Designing a minibinder against a Sphingomonas DUF2927 protein

The target is a DUF2927 domain-containing protein from Sphingomonas, possibly just one domain of it. Its site spans helices, strands and loops, mixing hydrophobic and charged side chains.

Target sequence: MRSGLVRFWLAAAASVLAAGSAAAQQAPDDEVTVTGQREIPPKVAQRYVAEISAGVDGQLTRFRVPVCPTVIGIADDYARIIAKRIRAVARDVGAPLADANCRGNLVVIFAKDGDALIKQMRAKTPRIFEGVDDVDLKRAFREGPVHAWNTTEILNEDGQRPTGGTMTVKSASILYLPTQQAISGSMIVLDHEATLGKTLNQLGDYVAMRALAGALPPRKGVPADTILTLFDATDTLPPQLSAVDRSYLRGLYHTSPMMKGRVAKGRISRQIQNDAKERAGVN

Starting binder, 66 residues with two helices: MSESEAEIRISKKSYYLRIKKQLKKLIKKLDDSGGSFFEKLILFLLIFESMVKKDDKKDDKKDKKK

Structure prediction before any mutation:
């Protein structure tokens, strides 16, 4: 009996070795760095995705038409560089790209007073905001240095608009909806004063993140670096898209556009974790 | 392009308050097969150009007083 107690302790030690994997799950804050060279804990990835993602009718949205960046209100050379940066991000993450002779559908506006501008737009021609989700429209009209909104449309599984005013669709499944919510256009208005001293690279990356994903600046803060904090009142500004930002965009554009938003968020969170593990393991 | 161009910082000289030239280039791309978003963009920019014009007149008047 007493010799069996020592052997039971050895068996408990084997269980403690199995619980070692669980202990790694319990130390999330020490594994988060600004460099992105370490693994990202599952709760950190899940928090990041939850804070920055927004859906329309239970789906994450993305461009399904070729992206055509158009930059207005700054010098032509700077506009060209910002547009080139947006195209580079889109190419890297697998978003569709238009050729150089295209009609603008991802639009950046540099304005002296963006709040006054969008209020005048609503007053004079509210049609501009047709196709904007109601929640997104309320966000776009909040006072601040940035006003951003996407127009969306419903497409069938083939990426086609409905014909004849009705849409025939397949039944939903556990993972998929019978239609997709697609971004048809994006508008980002940047206040002059808020952009002073920022690099063209920072601005291009910020706009790409906002437009390509309908991504939101995190409200409660996230322990992962993100370009989405570029206009926060902080001493340290993000220099570019983070590795986590890139993983998010890649994950979004490599998931089915028919996927339910909740399922897509889970897959993107896993992509973020796997990419961070690969970066850490290569080092 | 080089990484040095992407590191250019926005300054007060970066802004182009006369957007009329940029708008004219976009209008040339408008046709009957255009998407509804591009037409909305043209409307947006027409109103935006009008507001910039009014702001320039106010700034000119304020500068003359100084």
């Amino acid at each position: 009996m007493r010799s069996g107690l020592v052997r039971f302790w050895l068996a408990a030690a084997a269980s403690v070795l199995a619980a070692g994997s669980a202990a790694a799950q319990q130390a999330p804050d020490d594994e988060v760095t600004v460099t992105g060279q370490r693994e990202i804990p599952p709760k950190v990835a899940q928090r990041y995705v939850a804070e920055i993602s927004a859906g329309v009718d239970g789906q994450l949205t993305r461009f399904r038409v070729p992206v055509c960046p158009t930059v207005i209100g700054i010098a032509d050379d700077y506009a060209r560089i910002i547009a080139k940066r947006i195209r580079a991000v889109a190419r890297d993450v697998g978003a569709p790209l238009a050729d150089a002779n295209c009609r603008g559908n991802l639009v950046v506006i540099f304005a002296k007073d963006g709040d006054a501008l969008i209020k005048q737009m609503r007053a004079k021609t509210p049609r501009i905001f047709e196709g904007v989700d109601d929640v997104d429209l309320k966000r776009a009209f909040r006072e601040g240095p940035v006003h951003a909104w996407n127009t969306t449309e419903i497409l069938n599984e083939d990426g086609q608009r409905p014909t004849g005013g009705t849409m025939t669709v397949k039944s939903a499944s556990i993972l998929y909806l019978p239609t997709q919510q697609a971004i048809s256009g994006s508008m980002i208005v940047l206040d002059h004063e808020a952009t002073l001293g920022k690099t063209l690279n920072q601005l291009g990356d910020y706009v790409a993140m906002r437009a390509l994903a309908g991504a939101l600046p995190p409200r409660k803060g996230v322990p992962a670096d993100t370009i989405l904090t570029l206009f926060d009142a902080t001493d340290t500004l993000p220099p570019q898209l983070s590795a986590v930002d890139r993983s998010y965009l890649r994950g979004l554009y490599h998931t089915s556009p028919m996927m339910k938003g909740r399922v897509a968020k889970g897959r993107i969170s896993r992509q973020i974790q796997n990419d961070a593990k690969e970066r850490a393991g290569v080092n | 392009m080089s990484e040095s161009e992407a590191e250019i910082r926005i300054s007060k000289k970066s802004y182009y308050l006369r957007i009329k030239k940029q708008l004219k280039k976009l209008i040339k791309k408008l046709d009957d097969s255009g998407g509804s978003f591009f037409e909305k963009l043209i409307l947006f920019l027409l109103i935006f150009e009008s507001m910039v014009k009014k702001d320039d007149k106010k700034d000119d008047k304020k500068d003359k007083k100084k």

Structures and binding outcomes here are computed, never measured in a laboratory. Each variant changes the binder and is compared with the best design so far, initially the starting one.

Problem: Rate K to N at position 12 plus F to V at position 38 as a modification to binding.

Solution: Very harmful, most likely. In the first helix, K12 lies against target L196, which N12 only grazes. In the second, F38 covers target R103 and G104, while the smaller V38 reaches only G104. The binder shifts, and its I10 leaves target T195 and L196.

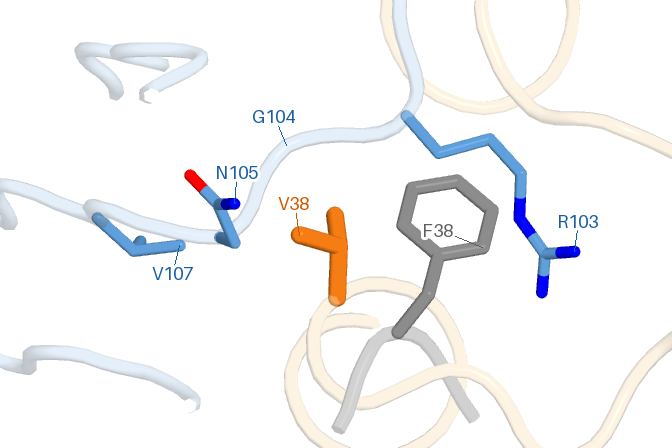
F to V at position 38 near target R103 and G104, with the old side chain gray, the new orange and target residues blue. Dashes in these pictures mark polar contacts in a single prediction; some don't hold up in repeat predictions, and the text doesn't count them.

Problem: Suppose I to E at position 10 and D to E at position 31 were introduced. What would happen to binding?

Solution: It would probably weaken greatly, and no reliable placement emerges. Binder I10 nestles among target T195, L196, L200 and L203, while loop residue D31 pairs with target R103. Putting a charge into that mostly hydrophobic pocket is the likelier cause.

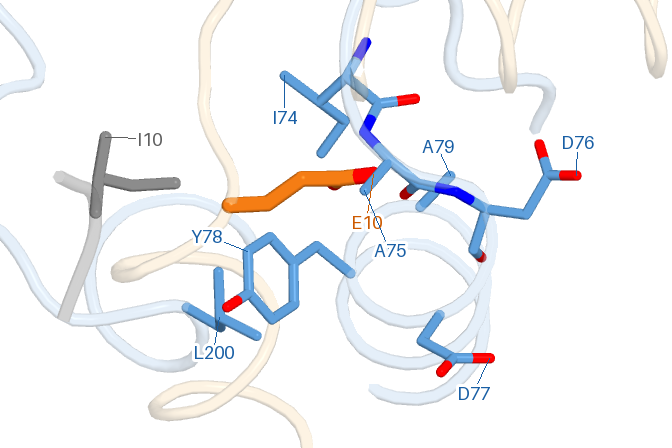
I to E at position 10, laid onto the earlier pose near target I74, Y78 and L200.

Problem: How is the thermodynamic favourability of binding affected by R to L at position 9 plus F to L at position 37?

Solution: It is predicted to drop sharply. Binder R9 hydrogen-bonds to the backbone of target G197, whereas L9 makes no lasting contact. F37 spreads over target strand residues including V107, T151 and M187, but L37 touches only G104 and the binder moves. Either loss could be responsible.

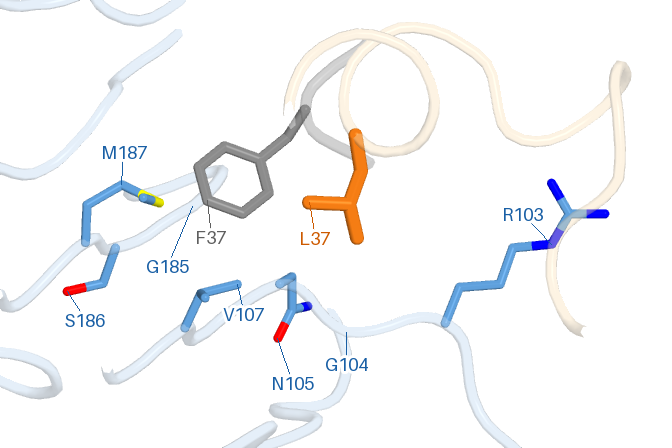
F to L at position 37 near target G104, V107 and M187.

Problem: I can only afford variants that improve binding. Does F to M at both positions 37 and 38 qualify?

Solution: It doesn't; predicted binding falls steeply, with no trustworthy pose. The two rings cover the target from R103 and G104 across to M187. Methionine is hydrophobic too, but its flexible chain may substitute poorly for a flat ring.

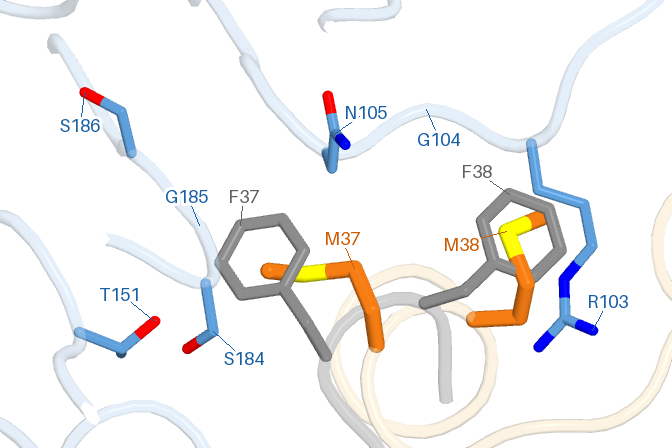
F to M at positions 37 and 38 near target R103, G104 and G185.

Problem: Tell me whether S to G at position 33 plus F to L at position 44 gains or loses affinity.

Solution: It loses predicted affinity. Loop position 33 only brushes target R103 either way. In the second helix, F44 fits among target I109, L117, M121, I128, W149 and M187, and L44 retains just I109. Leucine probably underfills this hollow.

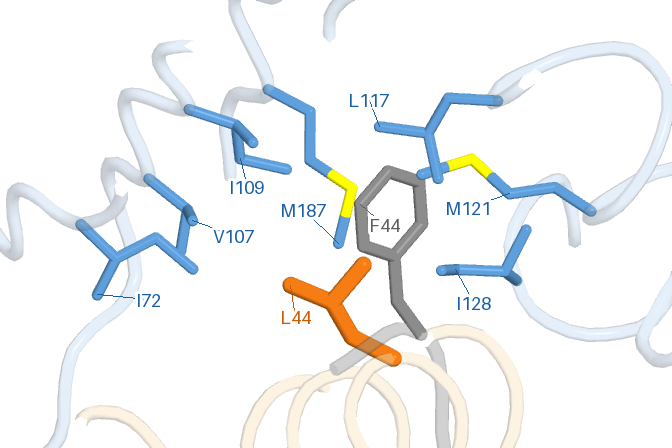
F to L at position 44 near target I109, M121 and M187.

Problem: Rate E to F at position 3 plus S to E at position 11.

Solution: Beneficial, most likely, and this becomes the best design so far. Near the binder's N-terminus, E3 has no stable partner. As the pose shifts, F3 settles against target I74, Y78, T195, L200 and L203 and forms backbone hydrogen bonds with G197 and K198, much as binder I10 did. S11 only skims target L196, whereas E11 rests on I74 and Y78 and hydrogen-bonds to the A75 backbone. Both changes may contribute.

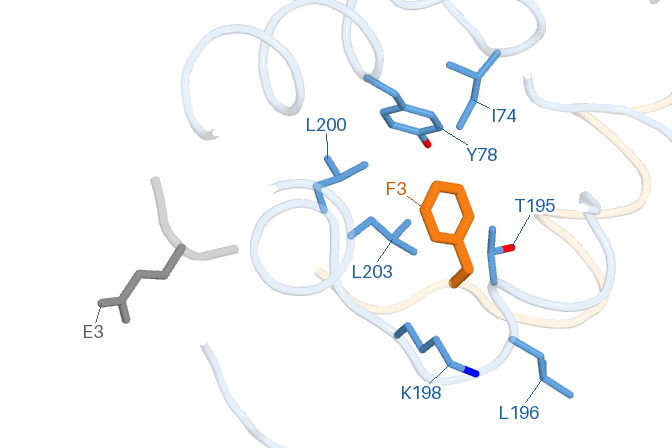
E to F at position 3 near target Y78, L200 and L203, with the old binder laid onto the new pose.

Problem: Suppose K to Y at position 12 and Q to N at position 22 were introduced. What would happen?

Solution: Binding would probably weaken drastically, leaving no dependable pose. Binder K12 now forms a salt bridge with target E193, which tyrosine cannot do. Further along that helix, Q22 hydrogen-bonds to target D76 and the backbone of G73 and I74, and asparagine may be too short to reach.

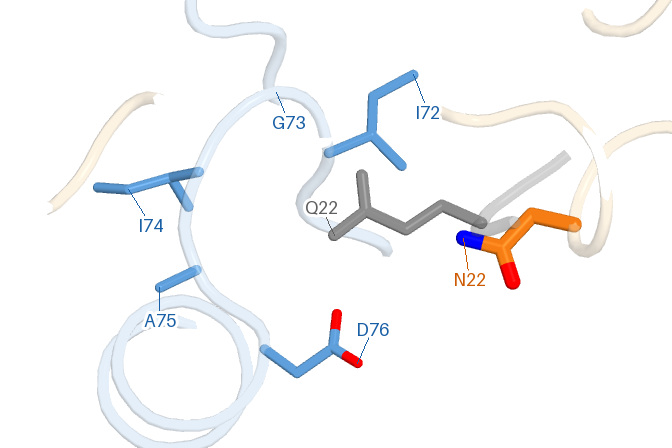
Q to N at position 22 near target G73, I74 and D76.

Problem: How does the favourability of binding respond to S to A at position 14 plus D to K at position 31?

Solution: It goes up in the prediction, and both changes are kept. Neither S14 nor A14 holds a target contact, and K31 gives up the salt bridge from D31 to target R103, so these contacts don't explain the gain. Alanine may steady the first helix, where Y15, Y16 and I19 gain contacts with target A111, K112 and I72 respectively.

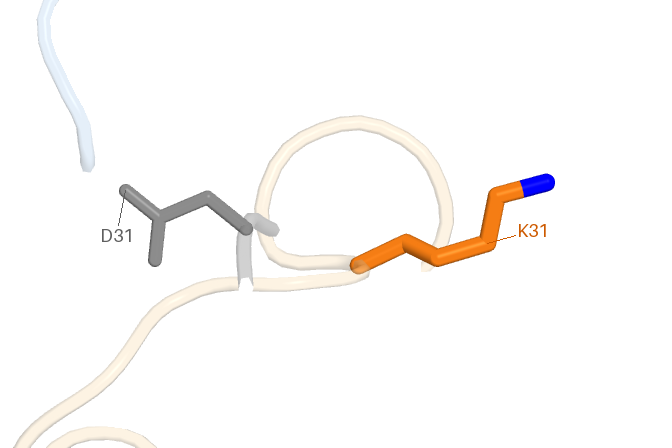
D to K at position 31, with the old binder laid onto the new pose and no target residue close enough to draw.

Problem: My budget covers only improvements. Does S to G at position 2 plus R to M at position 18 qualify?

Solution: No; binding is expected to fall substantially. Binder S2 sits against target G197 and K198, but G2 makes only glancing contacts, and neighbouring F3 loses its backbone hydrogen bonds there. In the first helix, R18 lies on target I74 and A75, and M18 on G73 and I74. A loosened N-terminus is one plausible cause.

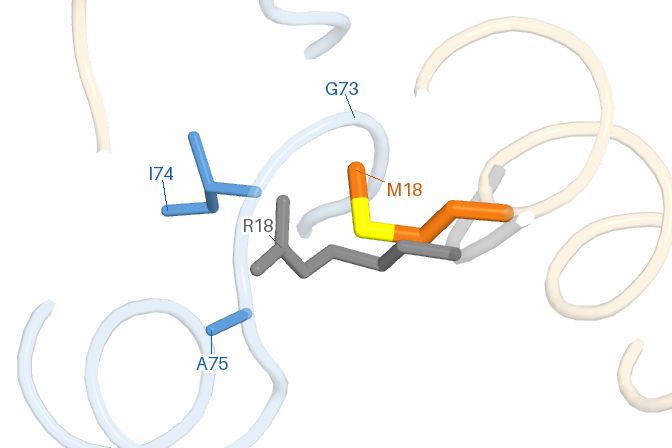
R to M at position 18 near target G73, I74 and A75.

Problem: Does E to I at position 7 plus F to L at position 37 gain or lose affinity?

Solution: It loses much of its predicted affinity and has no convincing pose. Binder E7 hardly meets target Y78, while F37 rests on target N105, S184, G185 and M187. Suspicion again falls on removing that ring, though it is never replaced alone.

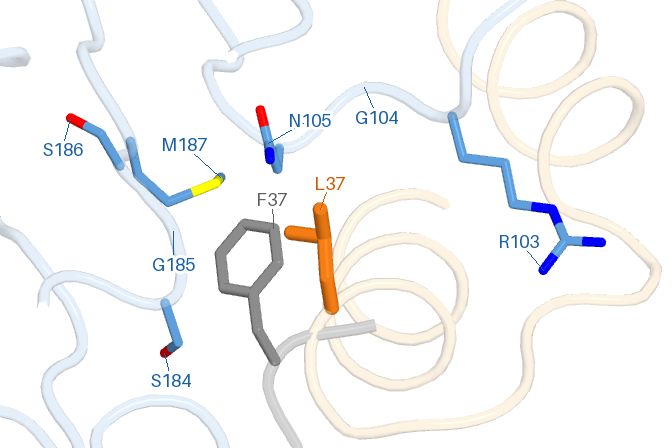
F to L at position 37, laid onto the earlier pose near target N105, G185 and M187.

Problem: Rate Y to L at position 15 plus F to L at position 48.

Solution: Most likely very harmful. Binder Y15 contacts target G73, A111, K112 and H192 and hydrogen-bonds to the F110 backbone. Lacking the ring and hydroxyl, L15 loses that bond and A111. In the second helix, F48 touches target I109, L117 and M121, but L48 only L117. Leucine appears too small at one or both sites.

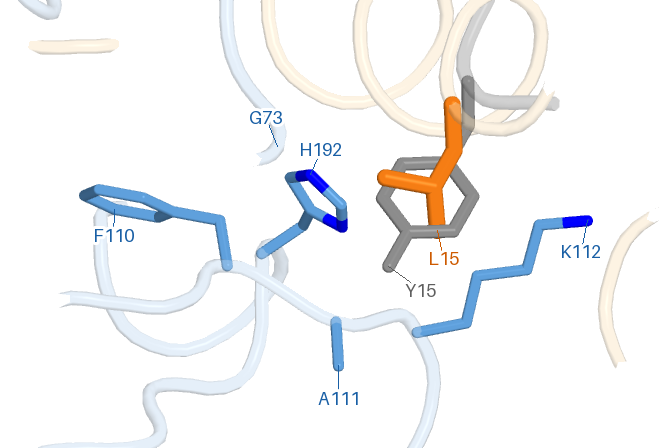
Y to L at position 15 near target F110, A111 and H192.

Problem: Suppose S to H at position 2 and I to L at position 47 were introduced. How would binding fare?

Solution: It would probably weaken. H2 keeps the contacts of S2 and adds target T199, while L47 keeps target M121 and K124 and adds Q120. However, binder F3 again loses its backbone hydrogen bonds, which may outweigh the extra packing.

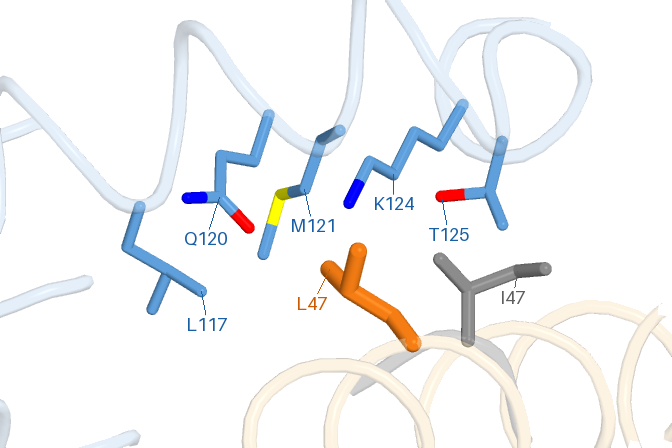
I to L at position 47 near target Q120, M121 and K124.

Problem: What happens to the favourability of binding with F to Q at position 3 plus G to S at position 35?

Solution: It is predicted to plunge. Polar Q3 abandons the pocket F3 fills and merely grazes target L200. The pose shifts, and binder E11 loses its bond to target A75. Loop position 35 has no persistent contact either way, so the missing ring is the likelier cause.

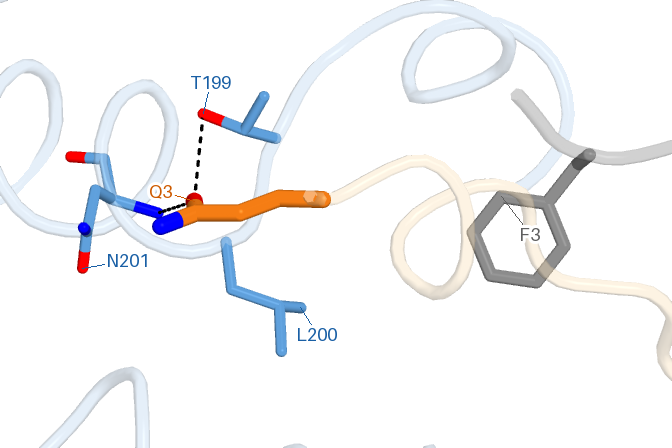
F to Q at position 3 near target T199, L200 and N201, with the old binder laid onto the new pose.

Problem: If I pay only for better binding, does M to L at position 1 plus L to E at position 30 qualify?

Solution: It doesn't; modelled binding goes down. Both M1 and L1 only skirt the target loop at K198 and T199. Binder L30 leans on target R103, but E30 scarcely reaches it despite the opposite charge, and the hydrogen bond from binder S33 to R103 disappears. Nonpolar packing may suit this spot better.

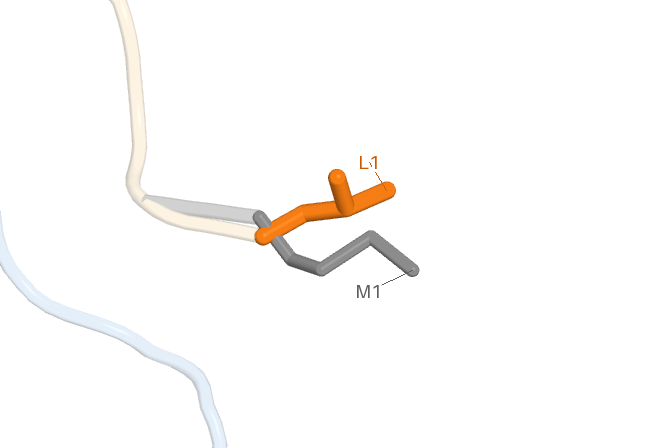
M to L at position 1, with no target residue close enough to draw.

The overall best design carries F3, E11, A14 and K31. It is predicted to bind far better than the start, with a confidently modelled interface.

Final sequence: MSFSEAEIRIEKKAYYLRIKKQLKKLIKKLKDSGGSFFEKLILFLLIFESMVKKDDKKDDKKDKKK

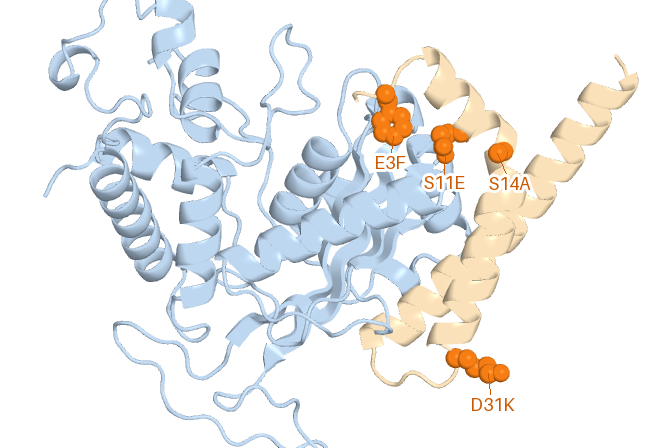
The final complex, with the target pale blue, the binder pale orange and side chains that differ from the start as orange spheres.

Because changes come in pairs, individual roles remain inferences. The predictions favor phenylalanine at binder position 3, in the target pocket of I74, Y78, L200 and L203, with S2 beside it. They also favor aromatic rings at binder positions 37, 38, 44 and 48, covering the target from R103 to M187 and the hydrophobic patch around I109 and M121.

Along the binder's first helix, they favor E11, Y15 and Q22 hydrogen-bonding to the target backbone, K12 pairing with target E193, and L30 resting on target R103. The salt bridge at position 31 appears dispensable. They disfavor replacing the rings with leucine, valine or methionine, putting polar side chains into the hydrophobic pocket, and adding contacts at the expense of backbone hydrogen bonds.